# Substitutions in a minibinder against the hydrolase TatD

The target is TatD, a bacterial hydrolase. Its binding site is built mostly from loops, which present aromatic side chains among many charged and polar ones. The binder is a 63-residue miniprotein with three helices. All structures and binding effects described here are computed predictions, and none has been measured.

Target sequence: MLIDTHAHLNFPQFKDEHEQLVQNAALAGVGIIINVGTNLDLSRLVIDMAAGHEQVFATVGFHPHDVEKVDQPGLNDLEALVGSEKVVGIGETGLDFYRDYAPRDLQEEVFRWHIRLAKACSLPLVIHSRGAEDRVLEILGSEGANVVGGVLHCFGGNIEQASRGEELGFYIGMGGTVTFKNSNSLSVAAAVTKERLLLETDCPYLAPVPFRGKRNEPAYVLHVADAIAKKMGISDKELAEATTLNAVRLFNLPNVK

Starting binder sequence: RERIEKIYRDFEESIEELIENGGSEDDFLEAFDDFRDDFLFLVDFSGEELTPADQKLYKKLAQ

The two are predicted to dock like this:
């Protein structure tokens, strides 16, 4: 069994397709999907979708692109959502210094707020990092985030940065870029301790080969798994079992197989 | 609006740089993926109304 640990099923591209997407995932051997909120409204939608689908779970958070819209009522509302059924993590949160859409100091302030919320609620973090890997790791260390851990989702850093994340109690999330020739993601994935690796799509984006340039979906995570297993010299079954166990441990998921 | 214009400018600059420096086919694919996915994400995330030109591009890219 495979788990897609990072999907955006409630984005507009997937409108009216949720039943088909879940069915396609199941047929491909993807038994659980973590559906990730990126602001208050989307966090509410992912909770609703998790309530309607046995294999779908939710995270709630404010993506770093949206931190300028965050105010105290919004923070209070998000905190209230954490208590909802099937919320398994705090995220998507973190830093994006690549696009740099929001002031960096505000991104960091809201990121630290999510870490403190996660610690208060005993839930793992789902971390966005783009062009900011060193700074994310520094903040995780200074805020004592290791007590709850999390995932460095769609990890784009180097092997040394991945190792630092593992030392802080974090898993390394790998997606479709492991199939891209010009990406170092495959090398990094193979260097990560197998017990710290998670698989994801980040759908609808970053579709793996052979679907590069097309809309991604949870079923395609099998292509991510195949590429990594081949690079590591282990069977697809061994990788699927290890990464599924890792996700169950991190997100405290039910044993559904 | 300004974020969308920035994505267009960043893409154009990336392509110009790759042409000048002799980028590989994979380098161009990476630049296109970066533009495509970040443009789609910004629109998906914001939910704001687009200009007709941006709507047409969104539909084309979201296939």
């Amino acid at each position: 069994m495979l788990i897609d640990t990072h999907a955006h099923l409630n984005f507009p591209q997937f409108k009216d397709e949720h039943e088909q997407l879940v069915q396609n995932a199941a047929l491909a051997g993807v038994g659980i999907i973590i559906n990730v909120g990126t602001n208050l409204d989307l966090s509410r939608l992912v909770i609703d979708m998790a309530a309607g689908h046995e294999q779908v779970f939710a995270t709630v958070g404010f993506h770093p692109h949206d931190v300028e819209k965050v105010d105290q009522p919004g923070l209070n509302d998000l905190e209230a959502l954490v208590g909802s059924e099937k919320v398994v993590g705090i995220g998507e949160t973190g830093l994006d210094f690549y696009r740099d859409y929001a002031p960096r100091d505000l991104q960091e302030e809201v990121f630290r707020w999510h870490i403190r919320l996660a610690k208060a609620c005993s839930l793992p973090l789902v971390i966005h990092s783009r062009g900011a890997e060193d700074r994310v790791l520094e903040i995780l260390g200074s805020e004592g985030a290791n007590v709850v851990g999390g995932v460095l989702h769609c990890f784009g850093g180097n092997i040394e940065q991945a190792s630092r994340g593992e030392e802080l109690g974090f898993y390394i999330g790998m997606g479709g870029t492991v199939t891209f020739k010009n990406s170092n993601s495959l090398s990094v994935a193979a260097a990560v301790t197998k017990e710290r690796l998670l698989l994801e799509t980040d759908c609808p984006y970053l579709a793996p080969v052979p679907f590069r340039g097309k809309r991604n979906e949870p079923a395609y995570v099998l292509h991510v798994a195949d590429a990594i297993a081949k690079k590591m010299g282990i069977s697809d079954k061994e990788l699927a079992e290890a990464t599924t166990l890792n996700a169950v441990r991190l997100f405290n998921l039910p044993n559904v197989k | 609006r300004e974020r969308i214009e920035k994505i267009y400018r960043d893409f154009e600059e990336s392509i110009e740089e790759l042409i000048e420096n002799g980028g590989s086919e994979d380098d161009f694919l990476e630049a296109f993926d970066d533009f495509r996915d970040d443009f789609l994400f910004l629109v998906d995330f914001s939910g704001e109304e687009l200009t007709p030109a941006d709507q047409k591009l969104y539909k084309k890219l979201a296939q």

In the starting model, binder helix 2 lies across the site, with helices 1 and 3 touching its edges. Each mutant is made from, and compared with, the parent sequence, meaning the best design up to that point. Substitutions always refer to the binder.

## Helix 1 and the contact face of helix 2

Glu20→Lys is expected to make little difference to binding and is not kept. Neither side chain at this helix 1 position holds a lasting contact with the target, which probably explains why the charge can be reversed.

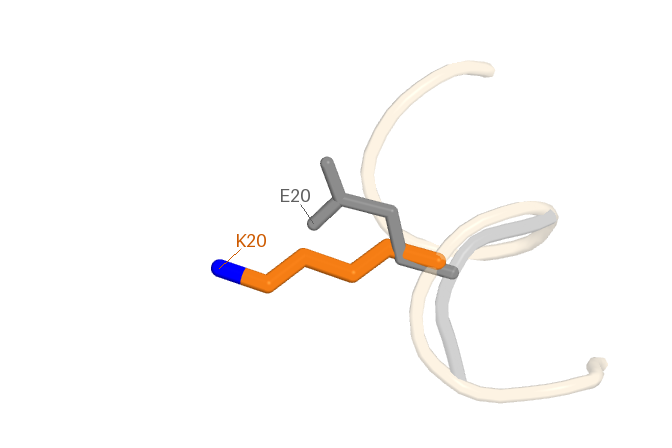
Glu20→Lys has no target residue near enough to draw; close-ups show the old side chain in gray, the new one in orange and target residues in blue. Here and below, any dashes link polar atoms that lie close in one sampled model; a bond that most other predictions lack is treated as absent in the text.

Glu30→Asp + Asp37→Phe is expected to help, and this mutant becomes the parent sequence. The shorter Asp30 keeps the hydrogen bond to target Asn182, rests against that residue and adds a salt bridge to target Arg212. Phe37 gives up a hydrogen bond to the backbone of target Leu206 and instead lies against target Arg130, Tyr205 and Leu206. Elsewhere, helix 1 loses some contact. An aromatic ring plausibly suits this partly nonpolar patch better than a carboxylate, although this mutant cannot divide the credit between its substitutions.

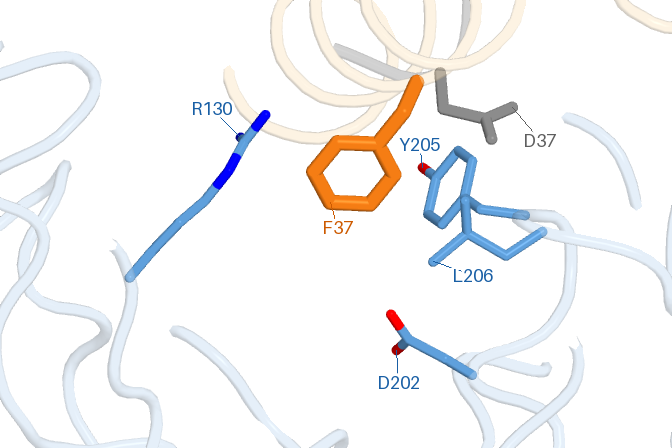
Asp37→Phe beside target Arg130, Asp202, Tyr205 and Leu206.

The mutant Asp27→Leu + Leu40→Phe is expected to hurt and is set aside. Leucine cannot make the hydrogen bond that Asp27 forms with target Asn182, and the bulkier Phe40 meets target Gln13 instead of Tyr205. The binder shifts on the site, and its Arg3 loses contact with target Glu68 and Tyr101. Either substitution could cause the movement.

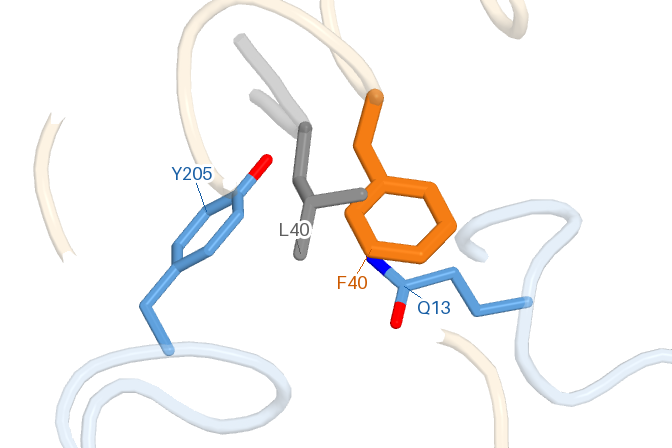
Leu40→Phe with target Gln13 and Tyr205.

Asp33→Trp + Gln63→Arg is also expected to hurt. Trp33 covers target Arg212 and Gly213 but cannot replace the aspartate's salt bridge to Arg212, and binder Asp30 loses its own bridge to that arginine. At the binder's C terminus, Arg63 only grazes target Arg215, where Gln63 makes a hydrogen bond between backbones. The added bulk apparently does not repay these polar losses, and the parent sequence stays.

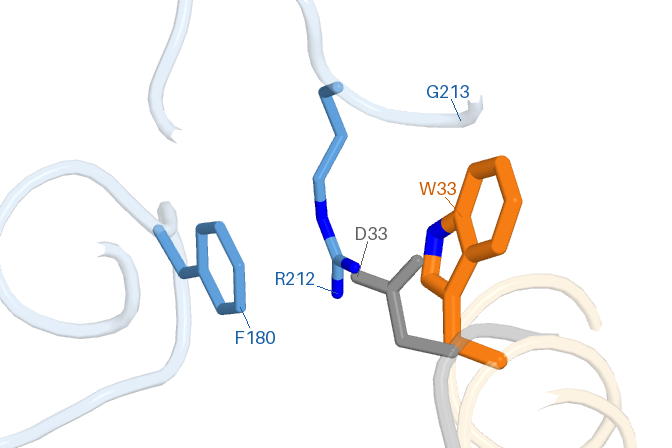
Asp33→Trp near target Phe180, Arg212 and Gly213.

## The C-terminal half of helix 2

Phe37→Ile + Phe45→Lys is expected to hurt substantially, so neither is retained. Ile37 still reaches target Tyr205 and Leu206 but no longer Arg130. Lys45 forms a salt bridge with target Asp66 while giving up the ring's contacts with target Thr38, His63 and His65. Broad, flat side chains seem to fit these surfaces better, though the cost of removing each ring is not separated.

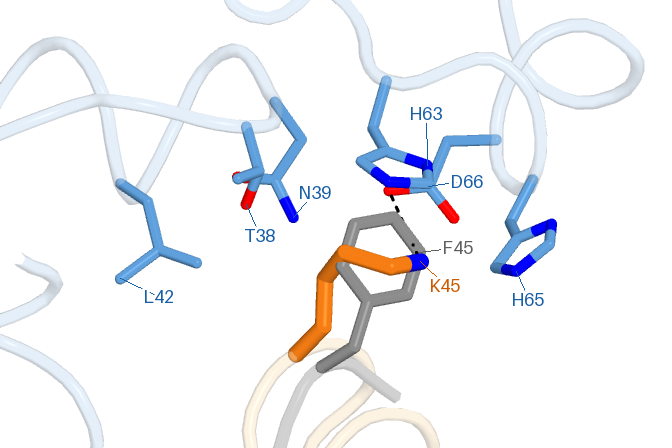
Phe45→Lys among target Thr38, His63, His65 and Asp66.

Combined, Asp44→Ile + Ala62→Glu are expected to hurt by a wide margin and are dropped. Ile44 stays against target Phe11 and Pro12 but has no polar group to accept the hydrogen bonds from target Gln13 and Tyr205. Glu62 touches target Gln13 just as alanine does, while binder Asp10 loses its salt bridge to target Arg99. The missing hydrogen bonds are a likely cause, but the new charge at position 62 may contribute.

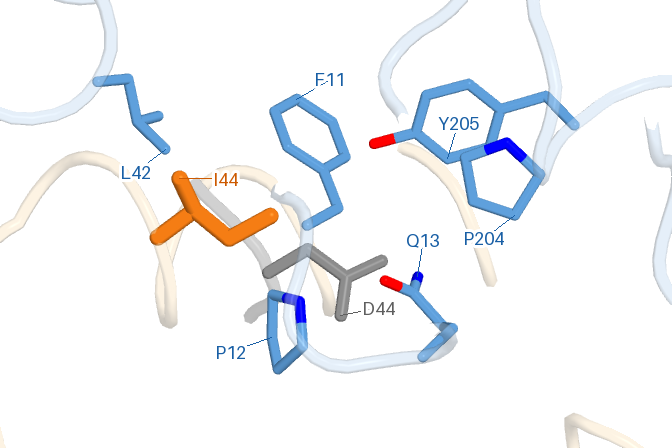
Asp44→Ile facing target Phe11, Pro12, Gln13 and Tyr205.

## The edge beside target Arg212

Asp26→Glu is expected to be roughly neutral, leaving the parent sequence unchanged. Asp26 touches target Lys181 and uses its own backbone to hydrogen-bond to target Asn182. The longer Glu26 touches both, hydrogen-bonds instead to the Lys181 backbone and forms a salt bridge with target Arg212. These additional contacts bring no clear predicted gain.

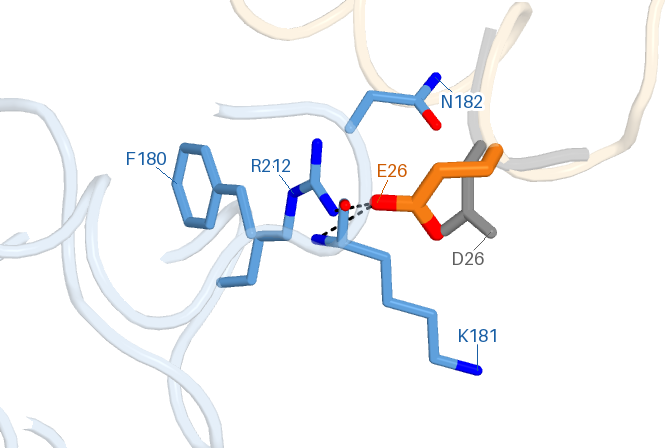
Asp26→Glu with target Phe180, Lys181, Asn182 and Arg212.

On its own, Leu29→Tyr is expected to hurt, and leucine is retained. Leu29 sits against target Arg212, whereas tyrosine hardly reaches it. The larger, rigid ring may be unable to settle along the arginine side chain as leucine does.

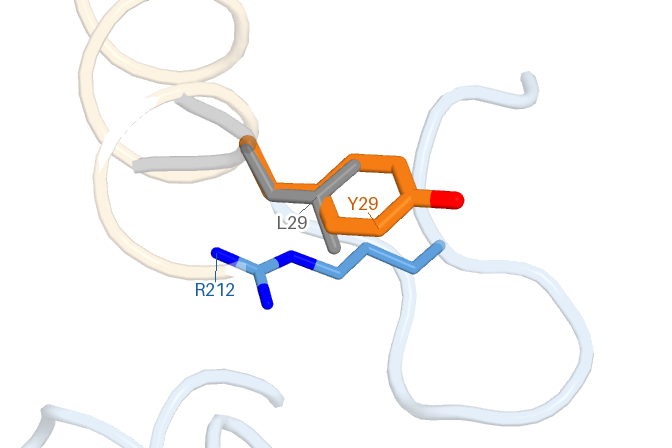
Leu29→Tyr next to target Arg212.

## The target's histidine patch and Gly213 loop

Arg3→Lys + Phe45→Tyr is expected to leave binding about where it is and is not adopted. Lys3 still touches target Tyr101 but loses the hydrogen bond to its backbone and the salt bridge to target Glu68. Tyr45 keeps the ring's contacts except that with target His63, and adds hydrogen bonds to target Asp66 and the Thr38 backbone. Both conservative changes may be harmless, or a loss at one may cancel a gain at the other.

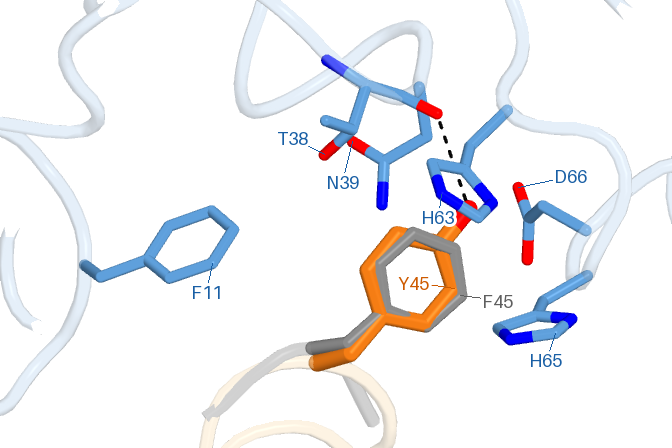
Phe45→Tyr among target Phe11, Thr38, His63, His65 and Asp66.

Leu29→Ala + Arg36→Asp is expected to hurt severely and is discarded. The mutant cannot be placed reliably on the target, so its new contacts are unknown. In the parent sequence, Leu29 leans on target Arg212, while Arg36 lies against target Gly213 and hydrogen-bonds to its backbone. Shortening both side chains and removing that hydrogen-bond donor could release this loop.

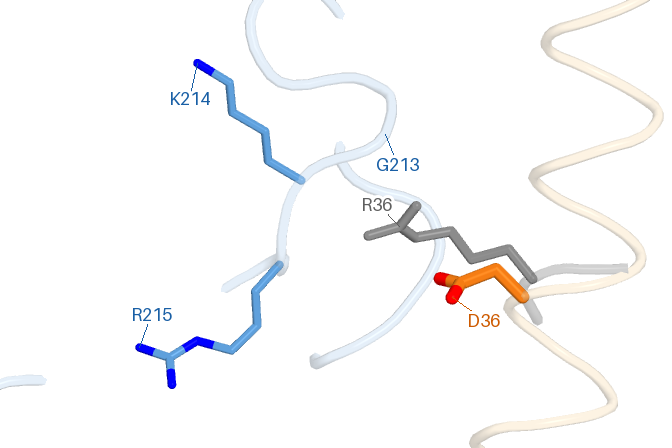
Arg36→Asp with target Gly213, Lys214 and Arg215.

The pairing Leu29→Tyr + Phe41→Glu is expected to hurt and is not carried forward. Tyr29 again makes scant contact with target Arg212. Phe41 nestles among target Phe11, His63, His65 and Tyr205; Glu41 keeps only His65, to which it hydrogen-bonds, and brings its negative charge near target Asp96. That setting looks unfavorable for an acid, but Leu29→Tyr already carries a predicted penalty alone, so the share due to Glu41 is uncertain.

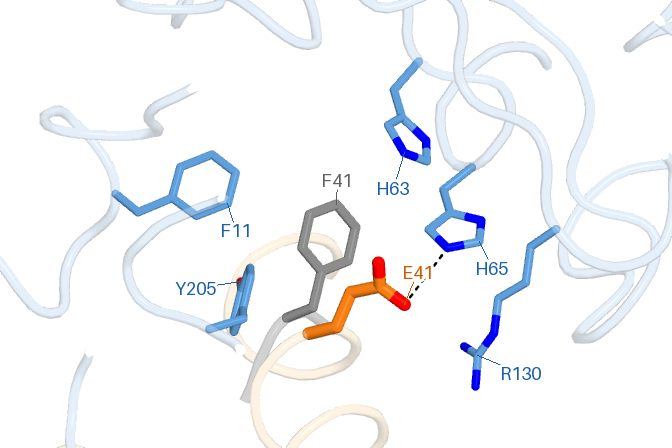
Phe41→Glu surrounded by target Phe11, His63, His65, Arg130 and Tyr205.

## Around target Gln13 and Tyr205

No appreciable change is expected from Ala62→Gln, and alanine stays. Either residue at this helix 3 position touches target Gln13. The neighboring binder Gln63 loses its backbone hydrogen bond to target Arg215, suggesting that this terminal contact matters little.

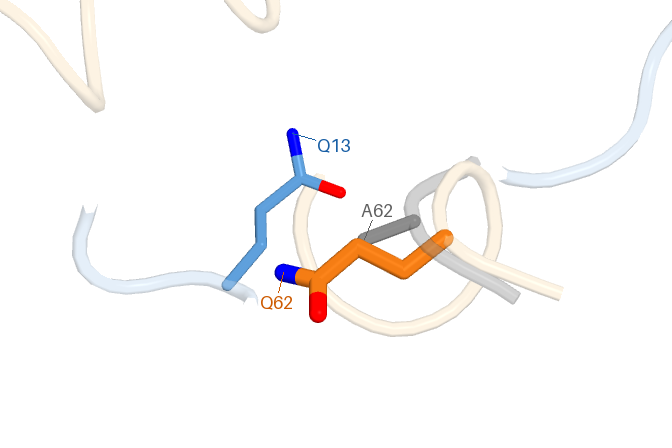
Ala62→Gln beside target Gln13.

Arg3→Lys + Phe37→Asp is expected to hurt, so the parent sequence stands. Lys3 again loses the arginine's polar contacts. Asp37 restores the hydrogen bond to the target Leu206 backbone but gives up packing against target Arg130 and Leu206, and binder Leu40 leaves target Tyr205. Because Lys3 is tolerated alongside Tyr45, losing the Phe37 ring is the likelier cause, although it is not tested alone.

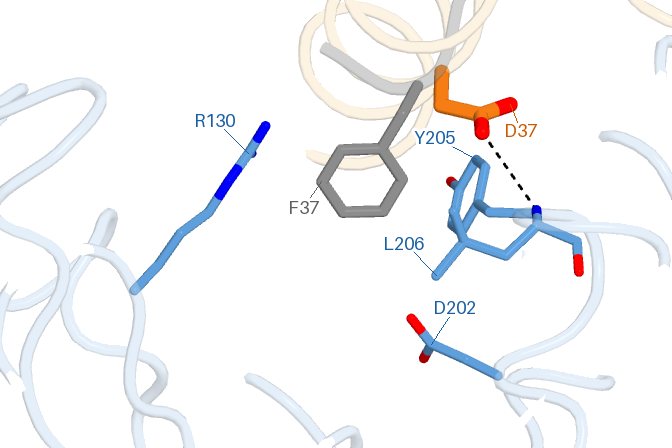
Phe37→Asp with target Arg130, Asp202, Tyr205 and Leu206.

Leu42→Val + Asp44→Trp is expected to hurt greatly and is rejected. Val42 makes fuller contact with target Tyr101 than leucine does. Trp44 spreads over target Phe11, Pro12 and the target's own Leu42, but forfeits the hydrogen bonds to target Gln13 and Tyr205. Binder Asp10 also separates from target Arg99. The Ile44 mutant shares these losses, which suggests that position 44 needs a small hydrogen-bond acceptor, though both mutants carry a second substitution.

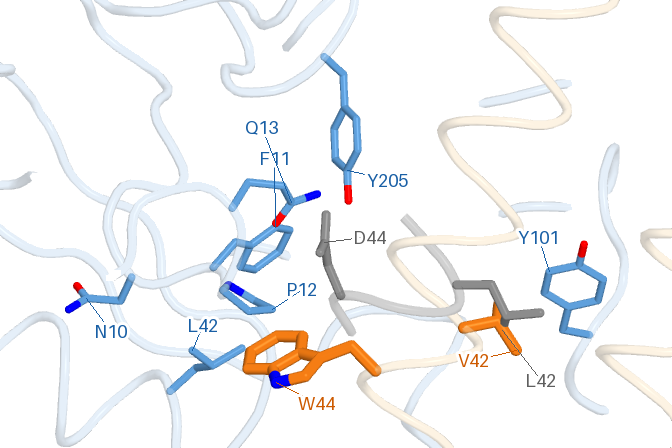
Leu42→Val + Asp44→Trp near target Phe11, Pro12, Gln13, Leu42, Tyr101 and Tyr205.

## The N-terminal half of helix 2 and the binder's N terminus

Together, Asp26→Glu + Asp34→Thr are expected to help, and both enter the parent sequence. Glu26 again contacts target Lys181 and Asn182 and pairs with target Arg212. Thr34 only brushes target Tyr98 and Arg130, giving up the aspartate's hydrogen bond to Tyr98 and its salt bridges to target Arg99 and Arg130. Since Glu26 alone is neutral, the gain appears to depend on Thr34, by itself or in combination. The contacts do not explain it. One possibility is that threonine relieves charge crowding on a very acidic helix face.

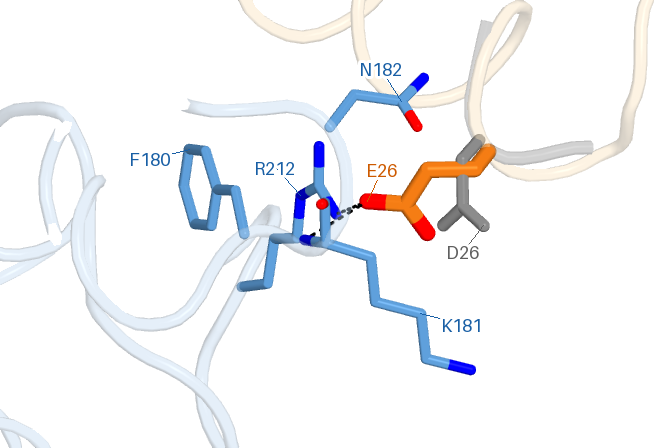
Asp26→Glu in the double mutant, with target Phe180, Lys181, Asn182 and Arg212.

Leu29→Glu is expected neither to help nor to hurt, and it is not kept. A salt bridge to target Arg212 replaces nonpolar contact with the same residue. The two ways of engaging the arginine seem about equivalent, whereas tyrosine achieves neither.

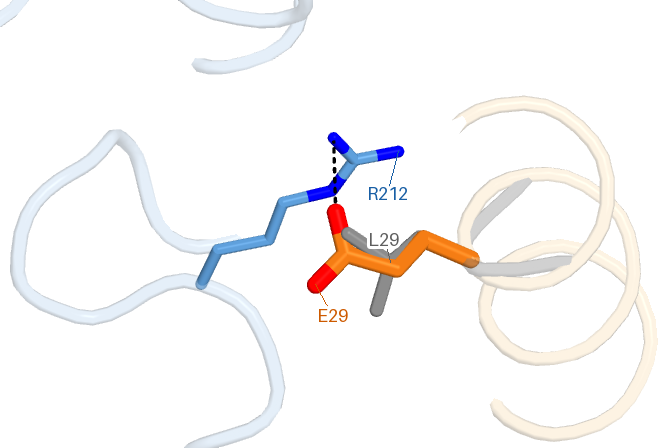
Leu29→Glu next to target Arg212.

Arg1→Ser is expected to help and is carried forward. Neither residue makes a persistent contact with the target, so the interface offers no direct explanation. Removing a positive charge might suit a site rich in basic residues, but that is conjecture.

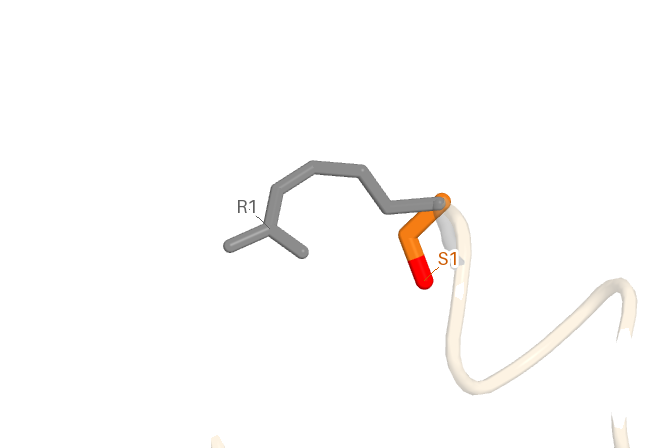
Arg1→Ser, with no target residue close enough to be shown.

## The interface as a whole

The best design carries Arg1→Ser + Asp26→Glu + Glu30→Asp + Asp34→Thr + Asp37→Phe. It is predicted to bind far better than the starting design, and its interface is modelled with confidence.

Final binder sequence: SERIEKIYRDFEESIEELIENGGSEEDFLDAFDTFRFDFLFLVDFSGEELTPADQKLYKKLAQ

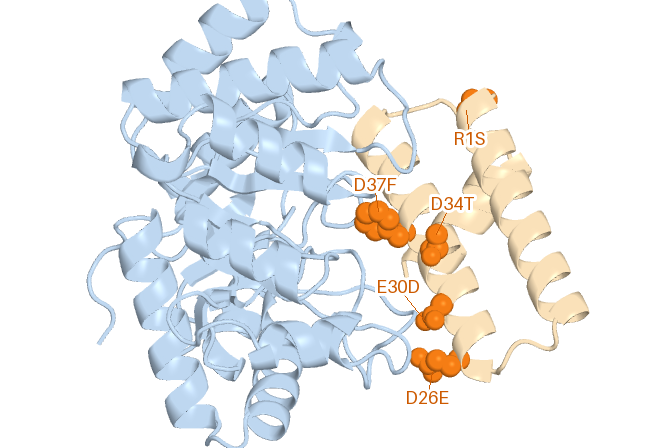
The whole final complex, with the target in pale blue, the binder in pale orange and side chains that differ from the start as orange spheres.

The predictions favor an interface carried by helix 2, with aromatic side chains at its center. Binder Phe37 covers target Arg130, Tyr205 and Leu206, while Phe41 and Phe45 meet the patch around target His63 and His65. The evidence for a ring is strongest at position 37, and tyrosine appears acceptable at 45. Beside them, binder Asp44 supplies a compact hydrogen-bond partner for target Gln13 and Tyr205.

Around this center, the favored design matches the target's arginines with acids: binder Glu26, Asp30 and Asp33 pair with target Arg212, and binder Asp10 and Asp38 with target Arg99. Binder Asp27 hydrogen-bonds to target Asn182, and binder Arg36 to the target Gly213 backbone. Position 29 accepts leucine or glutamate. More salt bridges are not automatically better, since threonine is preferred to aspartate at 34 when Glu26 is present.

The predictions argue directly against tyrosine at binder position 29. On the evidence of paired substitutions, they also discourage removing the rings at 37, 41 or 45, replacing the acids at 27, 33 or 44 with hydrophobic residues, enlarging Leu40, and reversing the charge at 36 while trimming Leu29.